# Editing a helical minibinder against an EthD domain-containing protein

The surface that this minibinder covers on its target, an EthD domain-containing protein, is mostly helical, with neighbouring strands and a loop completing the site. It mixes nonpolar side chains with polar and charged ones.

Target sequence: MAGVKLIVMYPRPLDIDAFEKLYLEDHVPMAVEKLSGKTKFVATKVVATPDGTPPPFYRIAEVHFPSLEALQACAQSEGGKETVAHAVEISSGGTPVFLIGEEQVFVFGSKSLWDRLRACVAPQENSMAPSAVSHK

Starting binder, 84 residues: MEEIRRFMRSVRPQARAHVRRLLRRGASERQIRNAVRALIQTLVRLQAAGGPRAERRELERQGARLLRNILREIERAFRRRRRR

In silico complex, binder last:
């Protein structure tokens, strides 16, 4: 069963410093307090594109939930509706893009090549096999 | 059908509160209309995600009706408040 997340992408604001203040001082604390049922909240600042062109989005938030039902319960709660309204309100660069994503998480082992070599005849494994791990 | 109506009843006051907050901040009529459209459409789409097609259609229909009503309220408010 894959987890789900609400993705919120904010277009570049008209005034970066003003937006950052509203986002970090007002919006993030509201989201942390009022988004019920979330399992993780990630706030990403987009710093660059590989070709140096301006990024189309400045801030990307990801709110994780164990299921679509949990996400929908959050969205219909008073705290959820308030938080969505606030996101729209502070986004001076235009309406944020809201997406619902299904995620798969692959957790790679932390065991080093050196640990493997010490354990037996120098195995030449230079990559870690990916694995899907459910986080609860 | 009762769950959809209950949902819309919960959205309406949030949409109106959103309008009042933006009015207090001096937002233009266009800005308020765009923000309320975004809010209602987002809440409806989040609610409708993954649901049966008939339920999704009804949510979208009722959301559109709510939006039209709020937009008319905004238009009337700005007509009354225009200075010169």
């Amino acid at each position: 069963m894959a987890g789900v997340k609400l993705i919120v992408m904010y277009p570049r604001p008209l005034d970066i410093d003003a937006f950052e203040k509203l986002y970090l001082e007002d919006h993030v604390p509201m989201a942390v307090e009022k988004l019920s049922g979330k399992t993780k909240f990630v706030a990403t600042k987009v710093v660059a594109t590989p070709d140096g062109t301006p990024p189309p989005f400045y801030r990307i938030a990801e709110v994780h939930f164990p299921s679509l039902e949990a996400l929908q319960a959050c969205a219909q709660s008073e705290g959820g509706k308030e938080t969505v309204a606030h996101a729209v309100e502070i986004s001076s660069g235009g309406t944020p893009v809201f997406l619902i994503g299904e995620e798969q998480v692959f957790v790679f082992g932390s065991k080093s090549l050196w640990d493997r070599l010490r354990a037996c005849v120098a195995p030449q494994e230079n990559s870690m096999a990916p694995s899907a791990v459910s986080h609860k | 059908m009762e769950e959809i109506r209950r949902f819309m009843r919960s959205v309406r006051p949030q949409a109106r509160a959103h309008v009042r907050r933006l009015l207090r901040r001096g937002a233009s009529e266009r800005q308020i209309r765009n923000a309320v459209r975004a809010l209602i459409q987002t809440l409806v789409r989040l609610q409708a995600a993954g649901g049966p097609r008939a339920e999704r259609r009804e949510l979208e229909r009722q959301g559109a009706r709510l939006l039209r009503n709020i937009l008319r309220e905004i238009e009337r408010a700005f007509r009354r408040r225009r200075r010169r």

All structures and effects on binding here are computed, and none has been measured. Each mutant makes one edit to the best design so far, initially the starting binder, and is compared with it.

## S10I

Ser10, in the binder's first helix, only grazes target Glu78 and Lys81. For the S10I mutant, the predicted strength of binding shrinks sharply. The binder can no longer be placed reliably, so its new contacts are unknown. The site may lack room for a larger side chain. Ser10 stays.

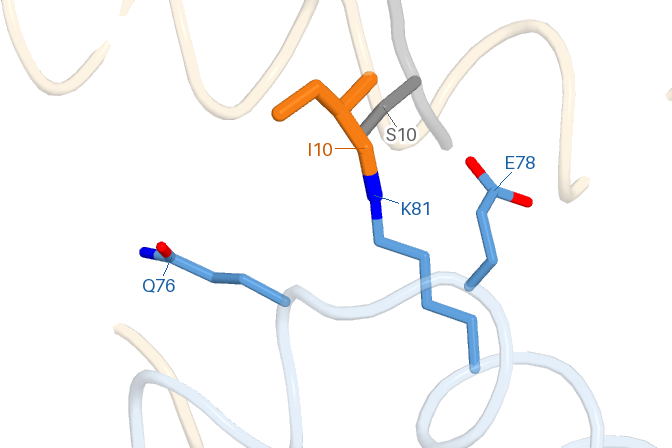
S10I with target Gln76, Glu78 and Lys81, showing the old side chain in gray, the new one in orange and target residues in blue. Here and below, any dashes link polar atoms that lie close in one sampled model; a bond that most other predictions lack is treated as absent in the text.

## L46N

Leu46, in the binder's second helix, rests against target Ala75 and Ile100, while its backbone hydrogen-bonds to target Gln72. Prediction places L46N far below the best design so far. No dependable binding arrangement emerges, plausibly because a polar amide is a poor substitute for leucine among nonpolar neighbours. Leu46 is retained.

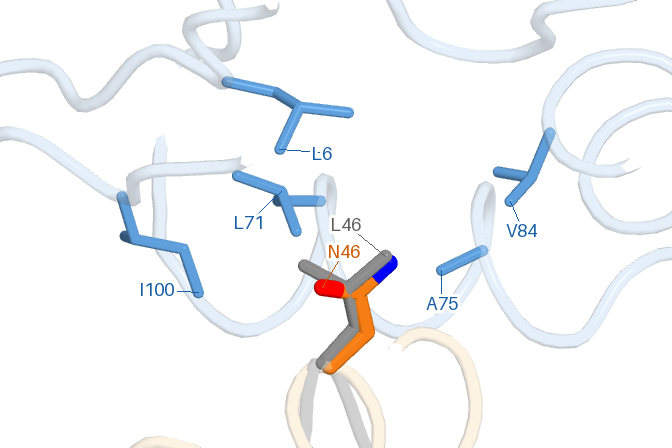
L46N, overlaid on the earlier design's pose, with target Leu6, Leu71, Ala75, Val84 and Ile100.

## T42A

One turn earlier, binder Thr42 touches target Val84 and Phe98. The expected effect of T42A is that binding gets weaker. Alanine keeps the Phe98 contact but loses Val84, suggesting that it is too small to span both. The edit is dropped.

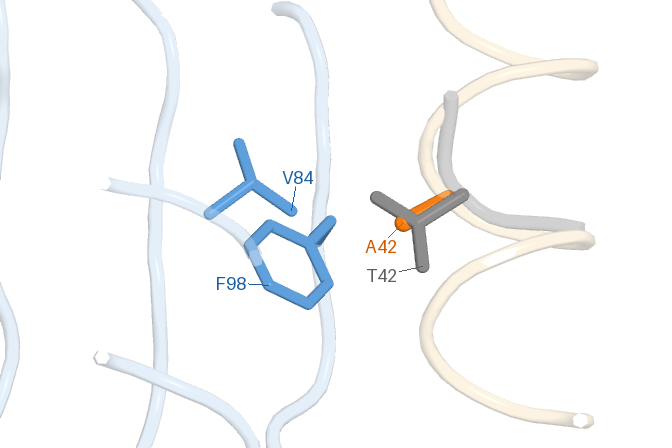
T42A with target Val84 and Phe98.

## S10E

This edit puts an acid in place of binder Ser10, which brushes target Glu78 and Lys81. For the S10E mutant, modelled binding strength falls steeply, and the binder's placement becomes uncertain. Repulsion from Glu78 could contribute, but uncharged isoleucine also fares badly, so size is the simpler explanation. Serine remains.

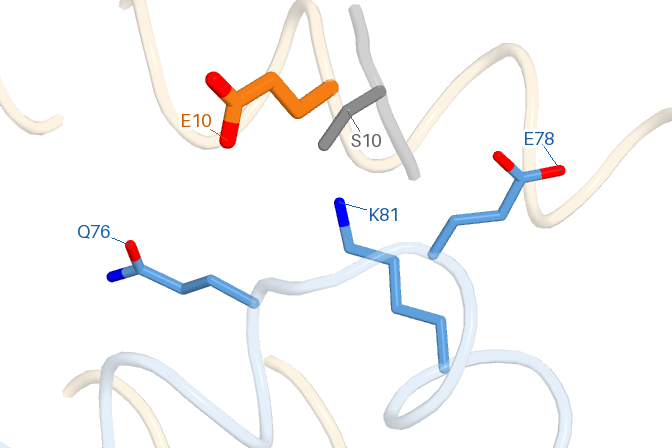
S10E with target Gln76, Glu78 and Lys81.

## L43I

Leu43, in the binder's second helix, lies against target Lys81 and Val84. The computed ranking puts L43I below the best design so far, with no trustworthy picture of the complex. Isoleucine matches leucine in size but branches nearer the backbone, so shape probably matters here as well as hydrophobicity. Leu43 stays.

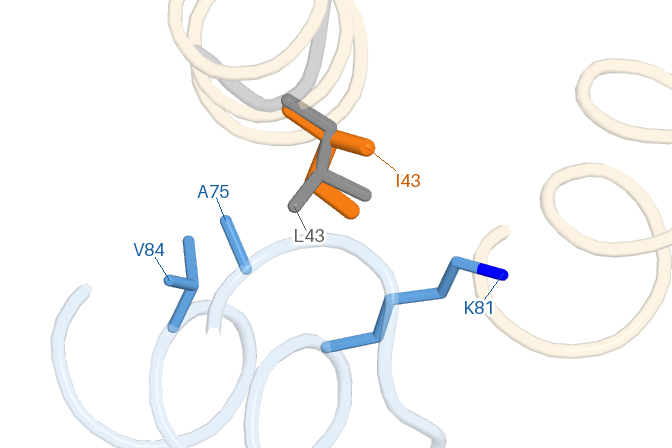
L43I with target Ala75, Lys81 and Val84.

## Q14R

Gln14, in the binder's first helix, leans on target Lys81. The predicted effect of Q14R is that binding gets much weaker. The mutant has no reliable position on the target. A long, positive side chain may both crowd and repel the lysine. The edit is discarded.

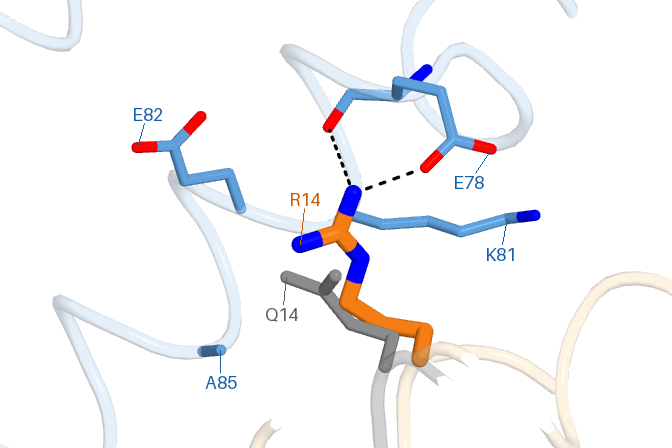
Q14R with target Glu78, Lys81, Glu82 and Ala85.

## Q14T

Threonine now replaces the same binder glutamine beside target Lys81. For the Q14T mutant, the predicted strength of binding grows greatly. Thr14 also touches Lys81, so the contacts alone do not explain the gain. Taken with the arginine result, it suggests that a compact, uncharged residue suits this spot. Q14T is carried forward.

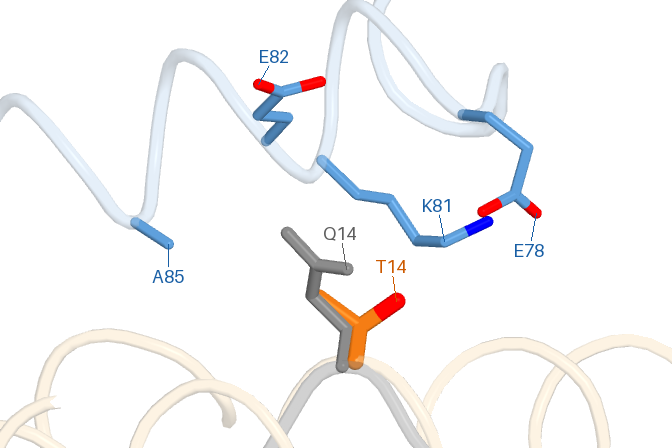
Q14T with target Glu78, Lys81, Glu82 and Ala85.

## F7Y

Phe7, in the binder's first helix, sits against target Gln76, and this edit adds a hydroxyl to its ring. Modelling places F7Y above the best design so far. Tyr7 keeps the Gln76 contact, while binder Ser10 gains hydrogen bonds to target Lys81 through both backbone and side chain. The benefit may therefore be indirect, through a shift in how the helix sits. The design now carries F7Y+Q14T.

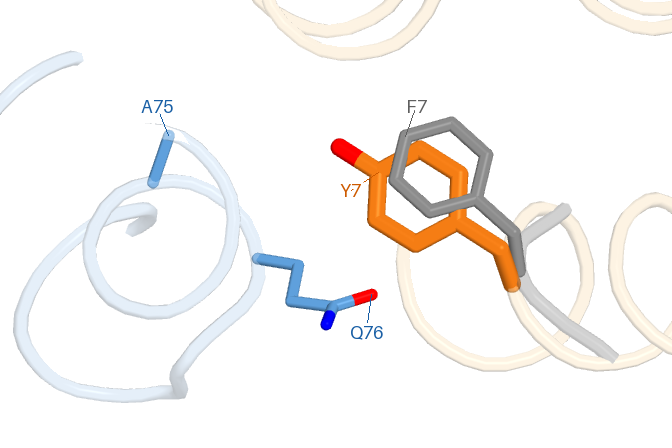
F7Y with target Ala75 and Gln76.

## A38V

In the current design, Ala38 of the binder's second helix meets Thr95 in a target loop. The expected effect of A38V is that binding gets neither stronger nor weaker. Valine touches target Val88 as well as Thr95, but the added contact apparently contributes little. Alanine is kept.

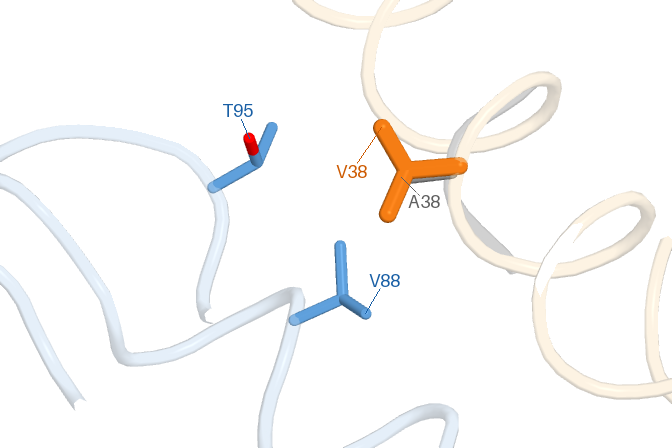
A38V with target Val88 and Thr95.

## H18S

His18, in the binder's first helix, lies against target Glu89 and hydrogen-bonds to it. For the H18S mutant, computed binding strength grows. Serine keeps the hydrogen bond without the ring's packing, and binder Gln47 settles against target Gln72. A small hydroxyl side chain may satisfy the glutamate while letting the binder seat better. The design becomes F7Y+Q14T+H18S.

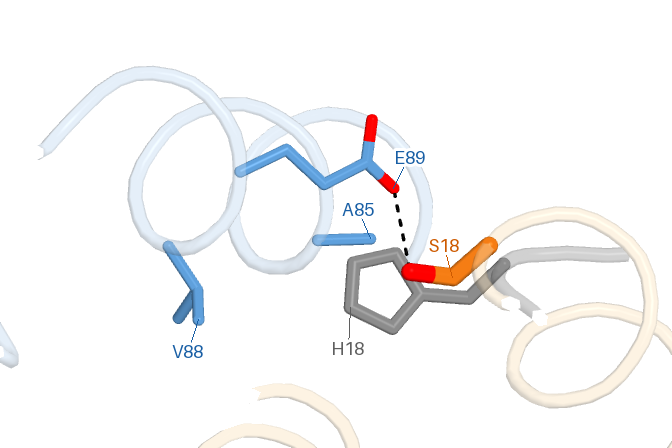
H18S with target Ala85, Val88 and Glu89.

## S18T

This edit adds a methyl group to binder Ser18, the hydrogen-bond partner of target Glu89. Prediction places S18T about level with the best design so far. Threonine preserves the bond and adds packing against Glu89, which suggests that the shared hydroxyl is what counts. Ser18 stays.

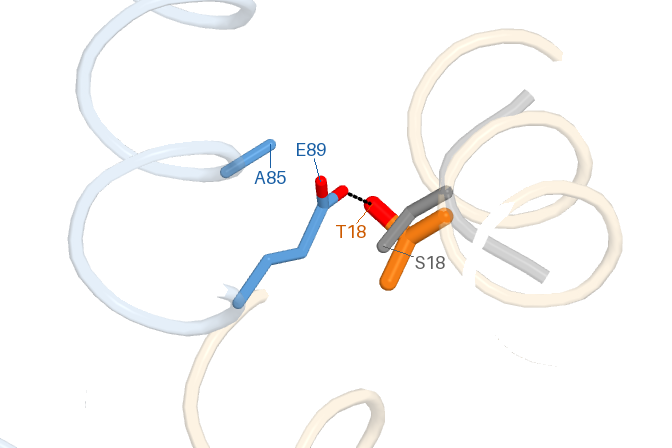
S18T with target Ala85 and Glu89.

## Q47K

Gln47, near the end of the binder's second helix, nestles against target Gln72. Its backbone hydrogen-bonds to that residue, and its side chain bonds to the Gln72 backbone. Q47K is expected to leave binding about as strong as before. Lysine keeps the bond from its own backbone but lies against target Gln76 instead, and binder Ser10 loses its backbone bond to target Lys81. The glutamine side chain seems replaceable, but the edit is not adopted.

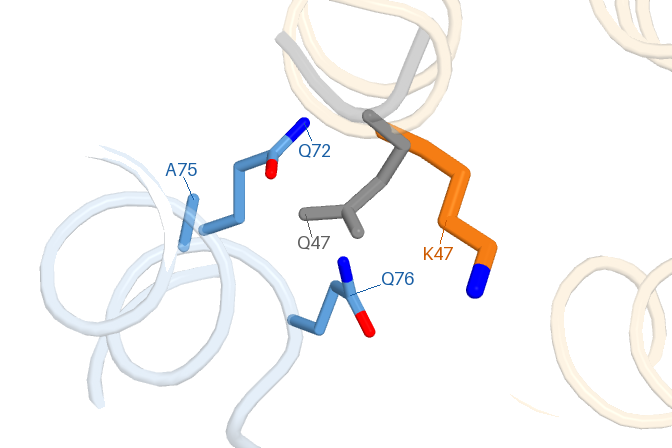
Q47K with target Gln72, Ala75 and Gln76.

## L39I

Leu39, in the binder's second helix, covers target Val84 and Ala85. For the L39I mutant, the predicted strength of binding persists. Isoleucine touches target Ala85 and Val88, and the backbone bond from binder Ser10 to target Lys81 disappears. One nonpolar contact seems to stand in for another. Leu39 remains.

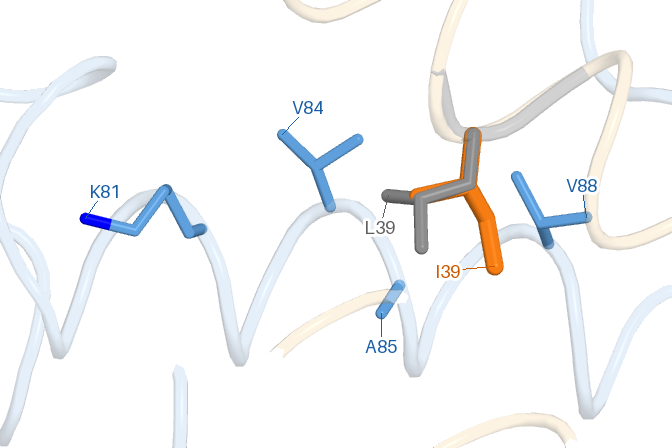
L39I with target Lys81, Val84, Ala85 and Val88.

## Q47D

A short acid replaces binder Gln47, the partner of target Gln72. The computed ranking puts Q47D roughly level with the best design so far. Aspartate retains the backbone bond to Gln72 and both touches and hydrogen-bonds to target Gln76, perhaps offsetting the lost side-chain contacts. Gln47 is kept.

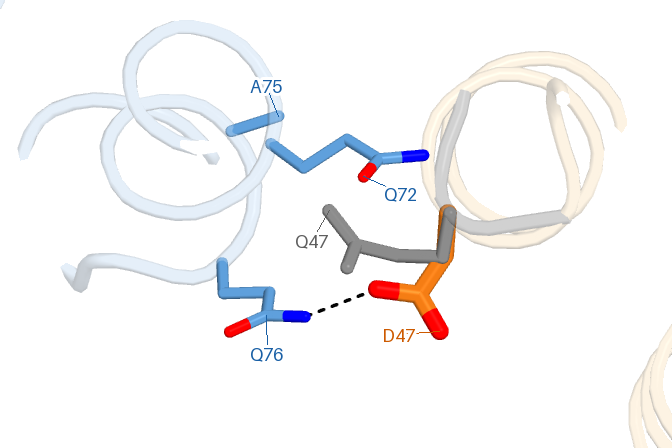
Q47D with target Gln72, Ala75 and Gln76.

## R25Q

Arg25, in the binder's first helix, forms a salt bridge with target Glu89 in the starting design, but by now hydrogen-bonds to its backbone instead. The modelled effect of R25Q is that binding hardly changes. Glutamine makes no lasting contact with the target, implying that the arginine's bond is worth little. The edit is not carried forward.

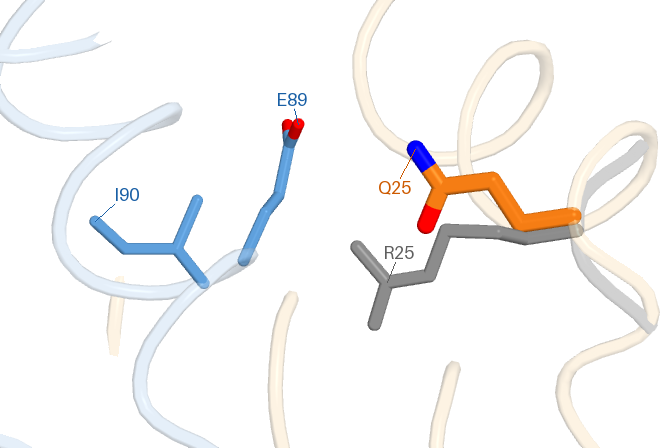
R25Q with target Glu89 and Ile90.

## L39Y

An aromatic side chain replaces binder Leu39 over target Val84 and Ala85. For the L39Y mutant, computed binding strength holds about steady. Tyrosine keeps both contacts, reaches target Lys81 and hydrogen-bonds to its backbone. However, binder Ala38 loses a contact it now has with target Val88, and binder Thr42 parts from target Val84. Gains and losses may cancel, and leucine stays.

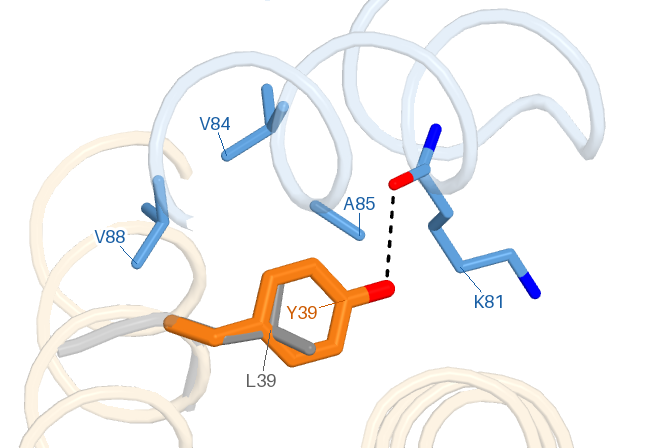
L39Y with target Lys81, Val84, Ala85 and Val88.

## Q47R

This edit puts a long, basic side chain where binder Gln47 meets target Gln72. Modelling places Q47R on a par with the best design so far. Like lysine, arginine keeps the backbone bond to Gln72 and rests on target Gln76. Positive charge appears to offer no advantage, and Gln47 remains.

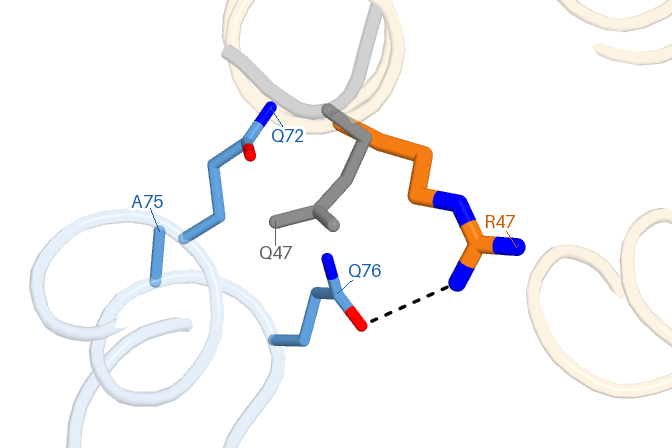
Q47R with target Gln72, Ala75 and Gln76.

## V11F

Val11, in the binder's first helix, makes only glancing contact with target Lys81. The predicted effect of V11F is that binding gets weaker. Phenylalanine presses against Lys81, while binder Gln47 gives up its packing and side-chain bond with target Gln72 and touches target Gln76. Other mutants tolerate that exchange, so the cause may instead be crowding by the ring. Val11 is retained.

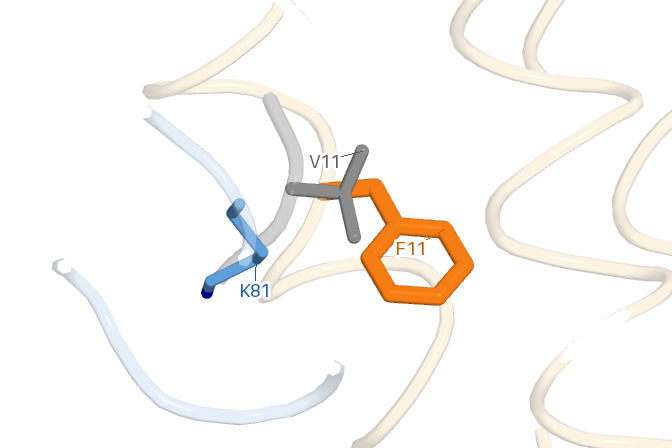
V11F with target Lys81.

## Q47E

Binder Gln47, bonded to target Gln72, is exchanged for its acidic counterpart. For the Q47E mutant, the expected strength of binding is about unchanged. Glutamate keeps the backbone bond to Gln72 and touches and hydrogen-bonds to target Gln76, while binder Ser10 loses its hydrogen bonds to target Lys81. The backbone bond common to every residue tried at position 47 may explain the tolerance. The edit is left out.

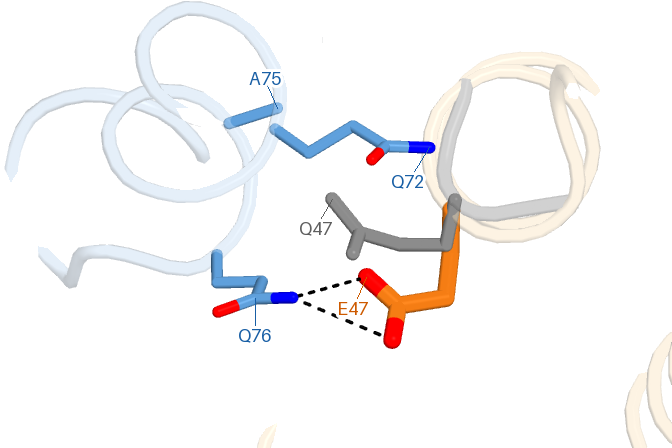
Q47E with target Gln72, Ala75 and Gln76.

## F7Y+Q14T+H18S

The best design overall carries F7Y+Q14T+H18S, all in the first helix. It is predicted to bind far better than the starting design, and its interface is modelled with confidence.

Final sequence: MEEIRRYMRSVRPTARASVRRLLRRGASERQIRNAVRALIQTLVRLQAAGGPRAERRELERQGARLLRNILREIERAFRRRRRR

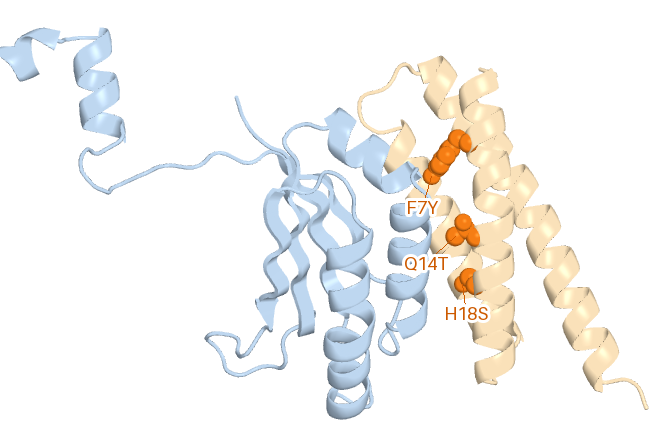
The whole final complex, with the target in pale blue, the binder in pale orange and the side chains changed by F7Y+Q14T+H18S as orange spheres.

## What this target wants from a binder

Along the binder's second helix, the predictions favor side chains that fit the target's nonpolar patch: leucine at 46 against target Ala75 and Ile100, leucine at 43 against target Lys81 and Val84, and threonine at 42 across target Val84 and Phe98. Position 38 accepts alanine or valine, and 39 accepts leucine, isoleucine or tyrosine. The backbones of binder residues 46, 47 and 49 hold target Gln72, and the side chain at 47 can carry either charge.

Along the first helix, the predictions favor small hydroxyl-bearing residues facing the target's charges: Ser10 and Thr14 at target Lys81, and Ser18 at target Glu89. Binder Arg21 forms a salt bridge with that glutamate and Leu22 lies against it, though neither is tested by an edit, while binder Arg25 appears replaceable. At position 7, tyrosine is preferred to phenylalanine beside target Gln76.

The predictions argue against larger side chains at binder positions 10, 11 and 14 around target Lys81. On the second helix, the changes to avoid are trimming Thr42 to alanine, reshaping Leu43 to isoleucine and replacing Leu46 with polar asparagine.